Researcher: The target is a TPM domain-containing protein from Gammaproteobacteria.

Target sequence: GEQQPGALEAKSGAQLAVLLVPTTGDDSIEEYAVRTFEKWKLGQKKVDDGVLLLVAKNDRTLRIEVGYGLEEAITDVQAGRIISEQITPQFRQGYFYGGIQAGVDSLVQLIDAEKNPD

Starting binder: EEEEMEIELPEGSNKSRVRMRRIEEDGQPSFLIIFTLPRRPRKGASPEELEELLEELRKALKEMVRRVLGE

The predicted pose of the binder on its target:
Amino acid sequence: GEQQPGALEAKSGAQLAVLLVPTTGDDSIEEYAVRTFEKWKLGQKKVDDGVLLLVAKNDRTLRIEVGYGLEEAITDVQAGRIISEQITPQFRQGYFYGGIQAGVDSLVQLIDAEKNPD
Amino acid sequence: EEEEMEIELPEGSNKSRVRMRRIEEDGQPSFLIIFTLPRRPRKGASPEELEELLEELRKALKEMVRRVLGE
């Protein structure tokens, strides 16, 4: 019973969210991602260390939205490469779970400052 | 109009670090997972803790995708 999904007070760590929606409707995926970030308070306040992988399954679109506190760990270039090199190729082969898993694994490694998955 | 419903995670999952929710908006379900990664001084989590978190993450992702595809 909170005004917000109050479990977000994870002050001791970064937050990675994965949101699977059927469609973003009339919103662009960018608009939807920003509203999701705000609604769930990902990477709140002082640290802002949240990241969201948003997938609109029926629209066949996806986006990685990175909070301010993670911008040095996950740059726009790195996020784009994760999508184009890790996620989309799996999606094109029909491996929906595999694509999401690959993208999430890559994001976690960057957040933990690890950069060699092998 | 929006409703949230927390989904039971697979057995063995750490609910303090992994939360999954089903969100219904006008009859169209969406699924949200939030992972909280442990914050460590400069070095990050120990290798063992990180590996265990990744396994929990994979279990939750697998369950989420199963629900999405199996609706």
């Amino acid at each position: 019973g909170e005004q917000q999904p109050g479990a977000l007070e994870a002050k001791s760590g970064a937050q990675l969210a994965v949101l699977l929606v059927p469609t973003t409707g009339d919103d662009s995926i960018e608009e939807y991602a920003v509203r999701t970030f705000e609604k769930w308070k990902l990477g709140q306040k002082k640290v802002d260390d949240g990241v969201l992988l948003l997938v609109a399954k029926n629209d066949r679109t996806l986006r990685i939205e990175v909070g301010y506190g993670l911008e040095e760990a996950i740059t726009d270039v790195q996020a784009g490469r994760i999508i184009s090199e890790q996620i989309t190729p799996q999606f094109r082969q029909g491996y929906f779970y595999g694509g999401i898993q690959a993208g999430v694994d890559s994001l976690v490694q960057l957040i933990d400052a690890e950069k060699n998955p092998d | 109009e929006e409703e949230e419903m927390e989904i039971e995670l697979p057995e063995g999952s750490n609910k303090s670090r992994v939360r999954m929710r089903r969100i219904e908006e006008d009859g169209q379900p969406s699924f949200l997972i939030i992972f909280t990664l442990p914050r460590r001084p400069r070095k990050g989590a120990s290798p063992e803790e990180l590996e265990e978190l990744l396994e929990e993450l994979r279990k939750a992702l697998k369950e989420m995708v199963r629900r999405v595809l199996g609706e």

Every structure and binding effect here is a computed prediction, not a measurement.

The first mutant changes the binder's F to L at position 35, R to Y at 39 and E to Q at 71. F35 pairs backbones with the target's L16, R39 grazes its S12 and G13, and E71 has no steady contact. How does it stack up against the starting design?

Modeller: Far behind in predicted binding. No reliable pose emerges, so contacts cannot explain why. The starting design remains the baseline.

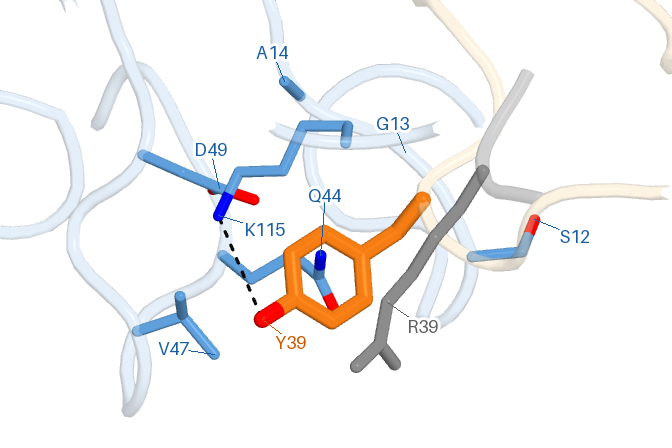
R to Y at binder position 39 near target S12, G13 and A14, with the old side chain gray, the new orange and target residues blue. Dashes in these pictures mark polar contacts in a single prediction; the text goes by what most predictions agree on, which may be fewer bonds.

Researcher: How would I to V at position 33 and V to F at 68 change the interaction? Strand residue I33 pairs with the target's V18, and helix residue V68 rests against its K57.

Modeller: They are predicted to strengthen it, making this the baseline. V33 keeps the pairing, while F68 reaches the target's L20, V21, P22, K57 and F96. The larger ring plausibly fills a mostly hydrophobic patch, though neither mutation is isolated.

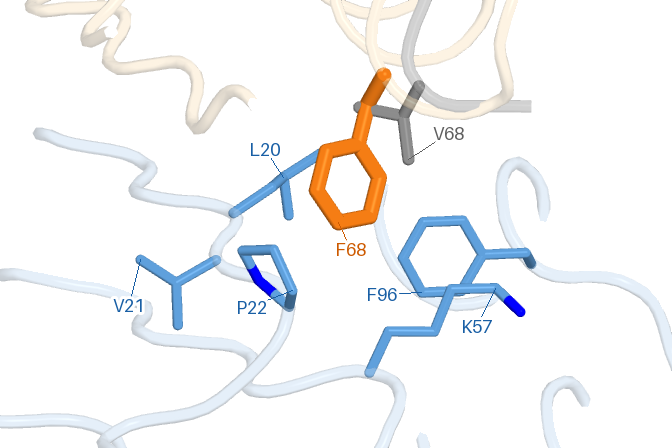
V to F at position 68, with target L20, V21, P22, K57 and F96.

Researcher: Categorise P to I at position 29, L to M at 32 and R to Y at 39. P29 brushes the target's P22, L32 lies against its L19 and W40, and R39 meets its S12.

Modeller: Affinity-enhancing in the prediction, so all three carry forward. I29 and M32 keep similar contacts, and Y39 only skims the target. The binder's F35, T36 and L37 gain packing, perhaps because the strand seats better.

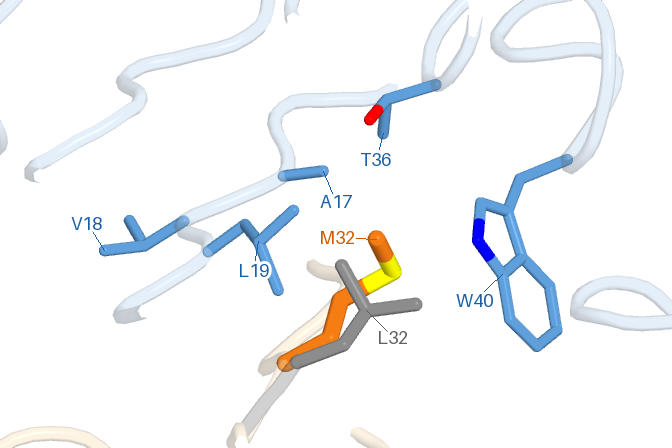
L to M at position 32, with target A17, L19 and W40.

Researcher: What would you expect from R to M at position 21 and Y back to R at 39? R21 leans on the target's W40, and Y39 skims its S12 and G13.

Modeller: Expect roughly unchanged binding, so the baseline stays. M21 still covers W40 and R39 regains S12, while binder F35 and L37 lose some packing. Tyrosine at 39 seems inessential at this stage.

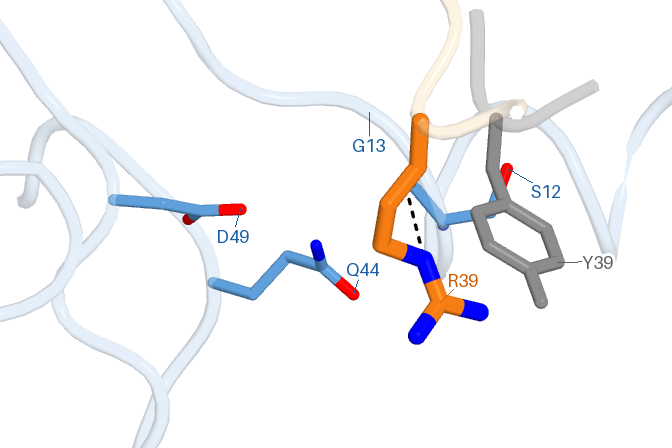
Y to R at position 39, with target S12 and G13.

Researcher: Would R to T at position 21 and M to K at 32 compromise the hold? Both old residues touch the target's W40, and M32 also its L19.

Modeller: Unlikely; the predicted hold is about the same, and the baseline stays. T21 and the binder's E4 and I23 lose W40, but K32 retains it, probably through lysine's long hydrocarbon stem. This patch appears forgiving.

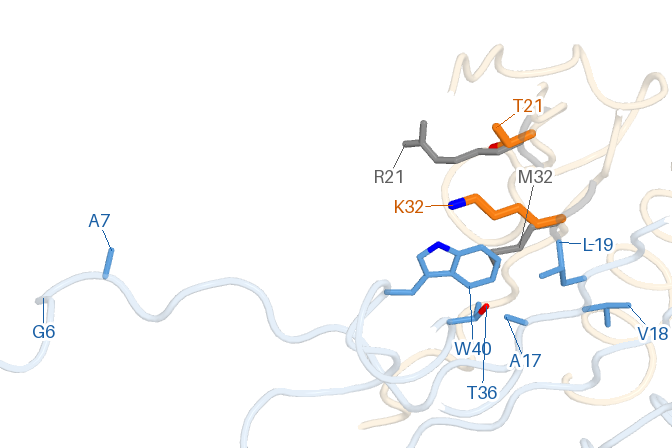
M to K at position 32 and R to T at 21, with target L19 and W40.

Researcher: Take R to K at position 19, M to Y at 32 and P to Q at 38. R19 has no steady partner, M32 contacts the target's L19 and W40, and P38 grazes its N116. How does this compare?

Modeller: It is predicted to fall far behind the baseline. The binder shifts, Y32 trades W40 for the target's V21, and binder E2 loses its salt bridge to target K39. A rigid ring may fit poorly where flexible chains did.

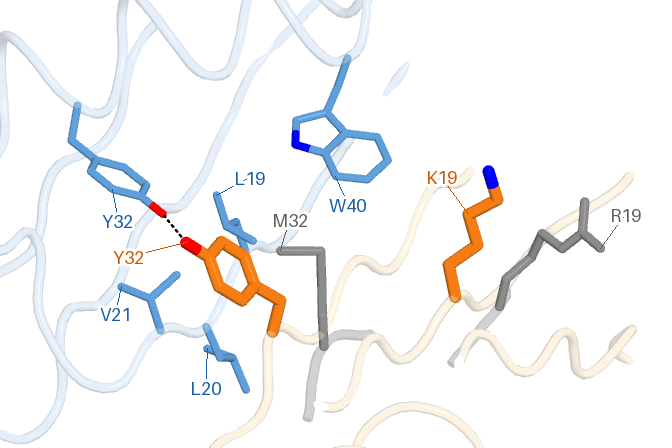
M to Y at position 32 and R to K at 19 near target L19, V21 and W40, with the old binder overlaid on the new pose.

Researcher: How would E to A at position 2, V to F at 33 and R to I at 58 affect binding? E2 bridges to the target's K39 and V33 pairs with its V18. R58 touches its Q101, hydrogen-bonds to Y97 and bridges to D105.

Modeller: They would weaken it, by prediction. F33 adds packing on V18, but I58 keeps only Q101, and both salt bridges disappear. Losing those charge pairs may outweigh the added packing.

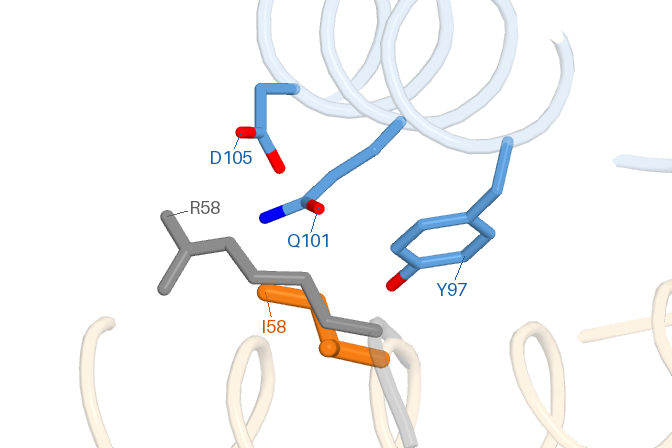
R to I at position 58, with target Y97, Q101 and D105.

Researcher: Categorise F to L at position 35, P to N at 38 and A to L at 45. F35 pairs with the target's L16 and touches its V108, P38 brushes its N116, and loop residue A45 has no steady contact.

Modeller: Predicted affinity-enhancing, and the new baseline. L35 keeps the pairing but loses V108, while N38 makes little contact. L45 forms a backbone hydrogen bond to N116, binder Y39 hydrogen-bonds to target D112, and binder E25 bridges to target K39. These polar links may explain the gain. L35 and Y39 also appeared in the first mutant, so their effect seems to depend on context.

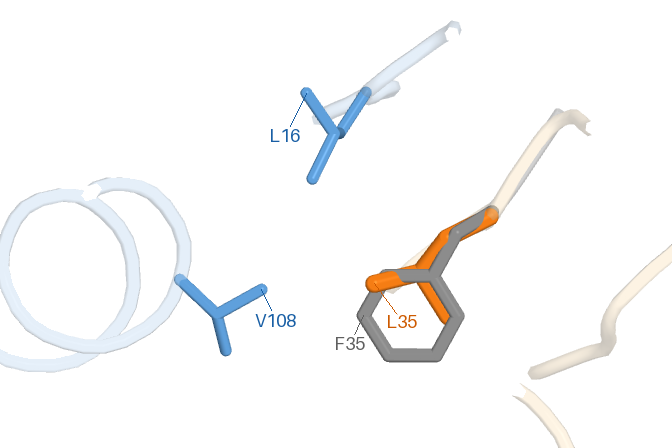
F to L at position 35, with target L16 and V108.

Researcher: What about E to L at position 4 and R to M at 21? E4 now has no steady contact, and R21 rests on the target's W40.

Modeller: Expect little change in binding, leaving the baseline in place. L4 finds no partner and M21 keeps W40, again suggesting that arginine's charge is dispensable there.

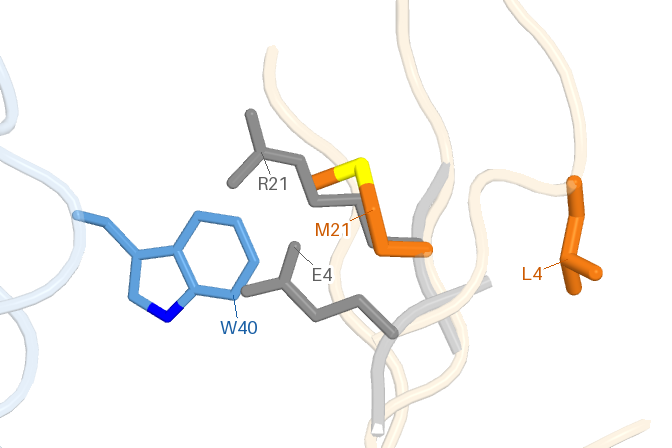
R to M at position 21 and E to L at 4, with target W40.

Researcher: Would F to Q at position 31, L to K at 35 and P to Q at 41 loosen the hold? F31 and L35 pair with the target's L20 and L16, while P41 grazes its L8, E9 and P117.

Modeller: Yes, severely, in the prediction. Both pairings survive, but binder Q28 and Y39 lose hydrogen bonds. K35 puts a charge near the target's hydrophobic L16 and V108, which is probably costly, as may be losing the ring at 31.

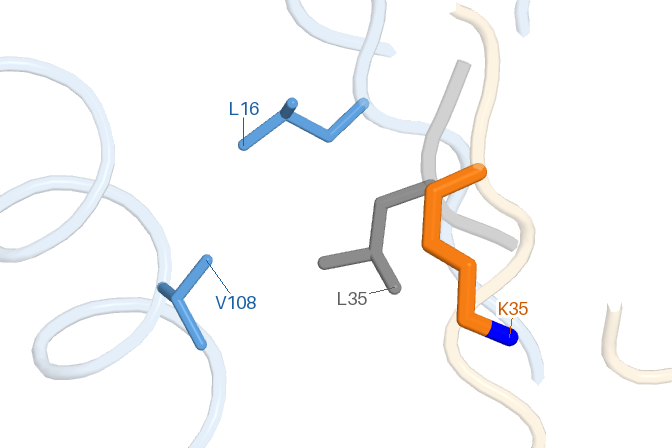
L to K at position 35, with target L16 and V108.

Researcher: Consider M to L at position 32, L to H at 37 and K to V at 62. M32 touches the target's A17, L19 and W40, L37 pairs with its A14, and K62 lies on its Y97. Where does this mutant stand?

Modeller: Far behind the baseline in modelled binding. L32 loses A17, while H37 and V62 keep their partners. Such small contact changes don't explain the drop, though polar histidine may suit position 37 poorly.

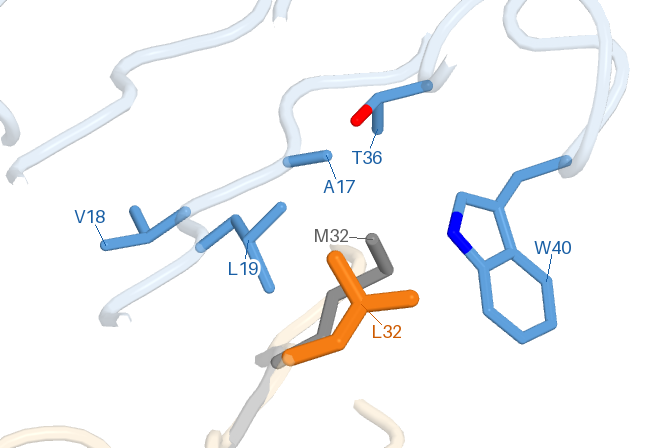
M to L at position 32, with target A17, L19 and W40.

Researcher: How would M to N at position 32, L to K at 37 and L to F at 61 alter the interaction? M32 and L37 sit as before, and helix residue L61 nestles among the target's V18, Y97, I100 and V104.

Modeller: They are predicted to weaken it greatly, leaving no dependable pose. Two hydrophobic strand residues turn polar and F61 may crowd its pocket, but the causes cannot be separated.

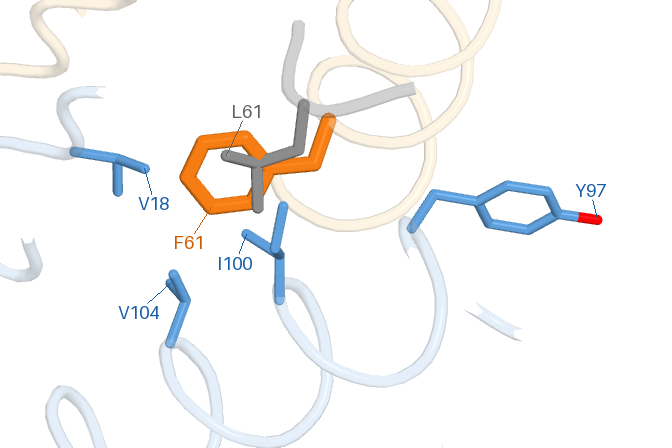
L to F at position 61, with target V18, Y97, I100 and V104.

Researcher: Categorise L to M at position 35, L to P at 61 and L to E at 69. L35 pairs with the target's L16, L61 fills that pocket, and L69 touches the target's K57 and F96.

Modeller: Affinity-reducing, as computed. M35 gains packing and E69 bridges to K57, but P61 hardly reaches the target. Proline probably underfills the pocket and strains the helix.

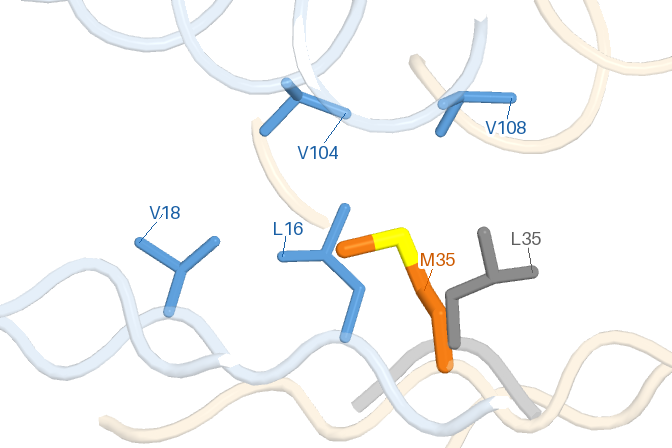
L to M at position 35, with target L16 and V104.

Researcher: What would you expect from V to T at position 33, I to W at 34 and P to Y at 41? V33 pairs with the target's V18, I34 skims its Q15 to A17, and P41 grazes its L8, E9 and P117.

Modeller: Expect weaker binding. W34 gains nothing from its bulk, and Y41 has no steady contact. T33 keeps the pairing, but its hydroxyl may be unwelcome beside hydrophobic V18.

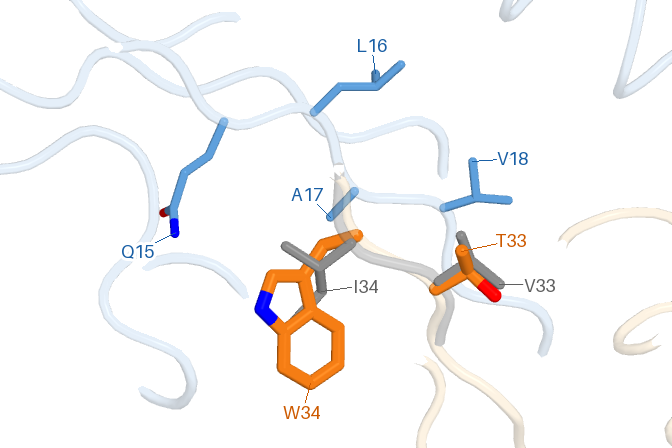
I to W at position 34 and V to T at 33, with target Q15, L16, A17 and V18.

Researcher: Would L to K at position 57 and L to Y at 61 compromise the hold? Both leucines touch the target's V104, and L61 also its V18, Y97 and I100.

Modeller: Yes, drastically by prediction, with no trustworthy pose. A charge and a large polar ring probably suit this hydrophobic surface poorly.

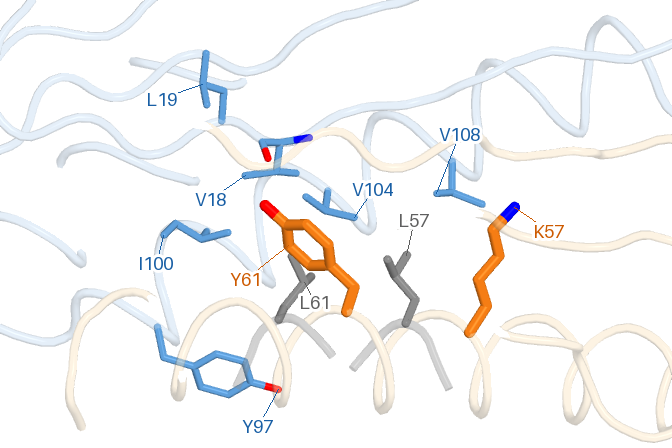
L to Y at position 61 and L to K at 57 near target V18, Y97, I100 and V104, with the mutant overlaid on the earlier pose.

Researcher: How do E to M at position 25, L to F at 35 and F to Q at 68 compare? E25 bridges to the target's K39, L35 pairs with its L16, and F68 covers the patch around its L20 and F96.

Modeller: Behind the baseline in predicted binding. M25 and F35 gain packing, but the salt bridge goes, Q68 keeps only L20, and binder F31 loses its backbone pairing. That fits a useful role for the ring at 68, without proving it.

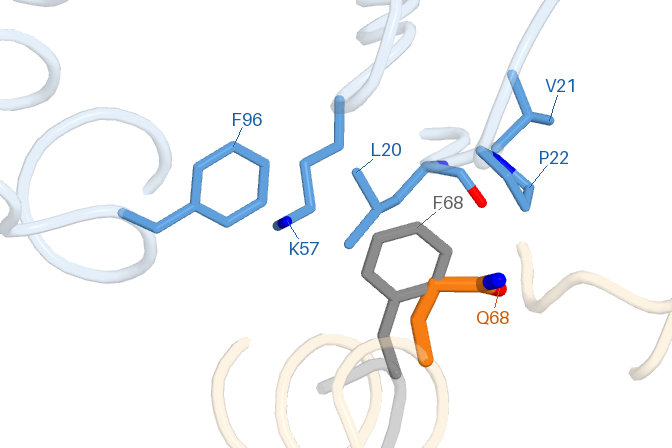
F to Q at position 68, with target L20, V21, P22, K57 and F96.

Researcher: How would V to M at position 33, L to W at 50 and V to W at 65 change binding? V33 pairs with the target's V18, L50 touches its D112, and V65 its F96 and Y97.

Modeller: They would weaken it greatly, as modelled. All three touch more of the target, yet binder Y39 and L45 lose backbone hydrogen bonds and L54 leaves the target's V108. The added bulk may wedge the partners apart.

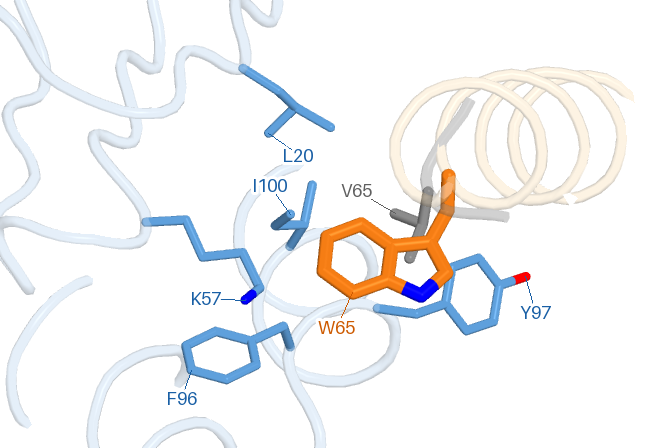
V to W at position 65, with target L20, K57, F96, Y97 and I100.

Researcher: Which design is best overall?

Modeller: The baseline that introduced N38 and L45, predicted to bind far better than the start: EEEEMEIELPEGSNKSRVRMRRIEEDGQISFMVILTLNYRPRKGLSPEELEELLEELRKALKEMVRRFLGE

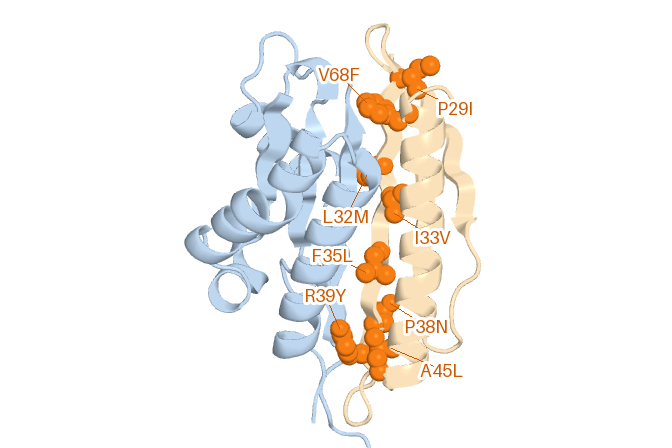
The final complex, with the target pale blue, the binder pale orange and changed side chains as orange spheres.

Researcher: What does this target want from a binder?

Modeller: The predictions favor a strand pairing through binder positions 31, 33, 35, 37 and 39 with the target's L20, V18, L16, A14 and S12. They favor F at 31, modest hydrophobic side chains at 33, 35 and 37, and a flexible chain at 32 against the target's W40. The binder's helix does best with leucines at 50, 54, 57 and 61, valine at 65 and a ring at 68. Around the edges, its E25, Y39 and L45 backbone supply polar links, while position 21 is tolerant.

Since mutations came in groups, individual roles remain inferences. Still, the predictions argue against charges at 35, 37 or 57, proline or rings at 61, and tryptophans at 50 and 65, even when they add contact.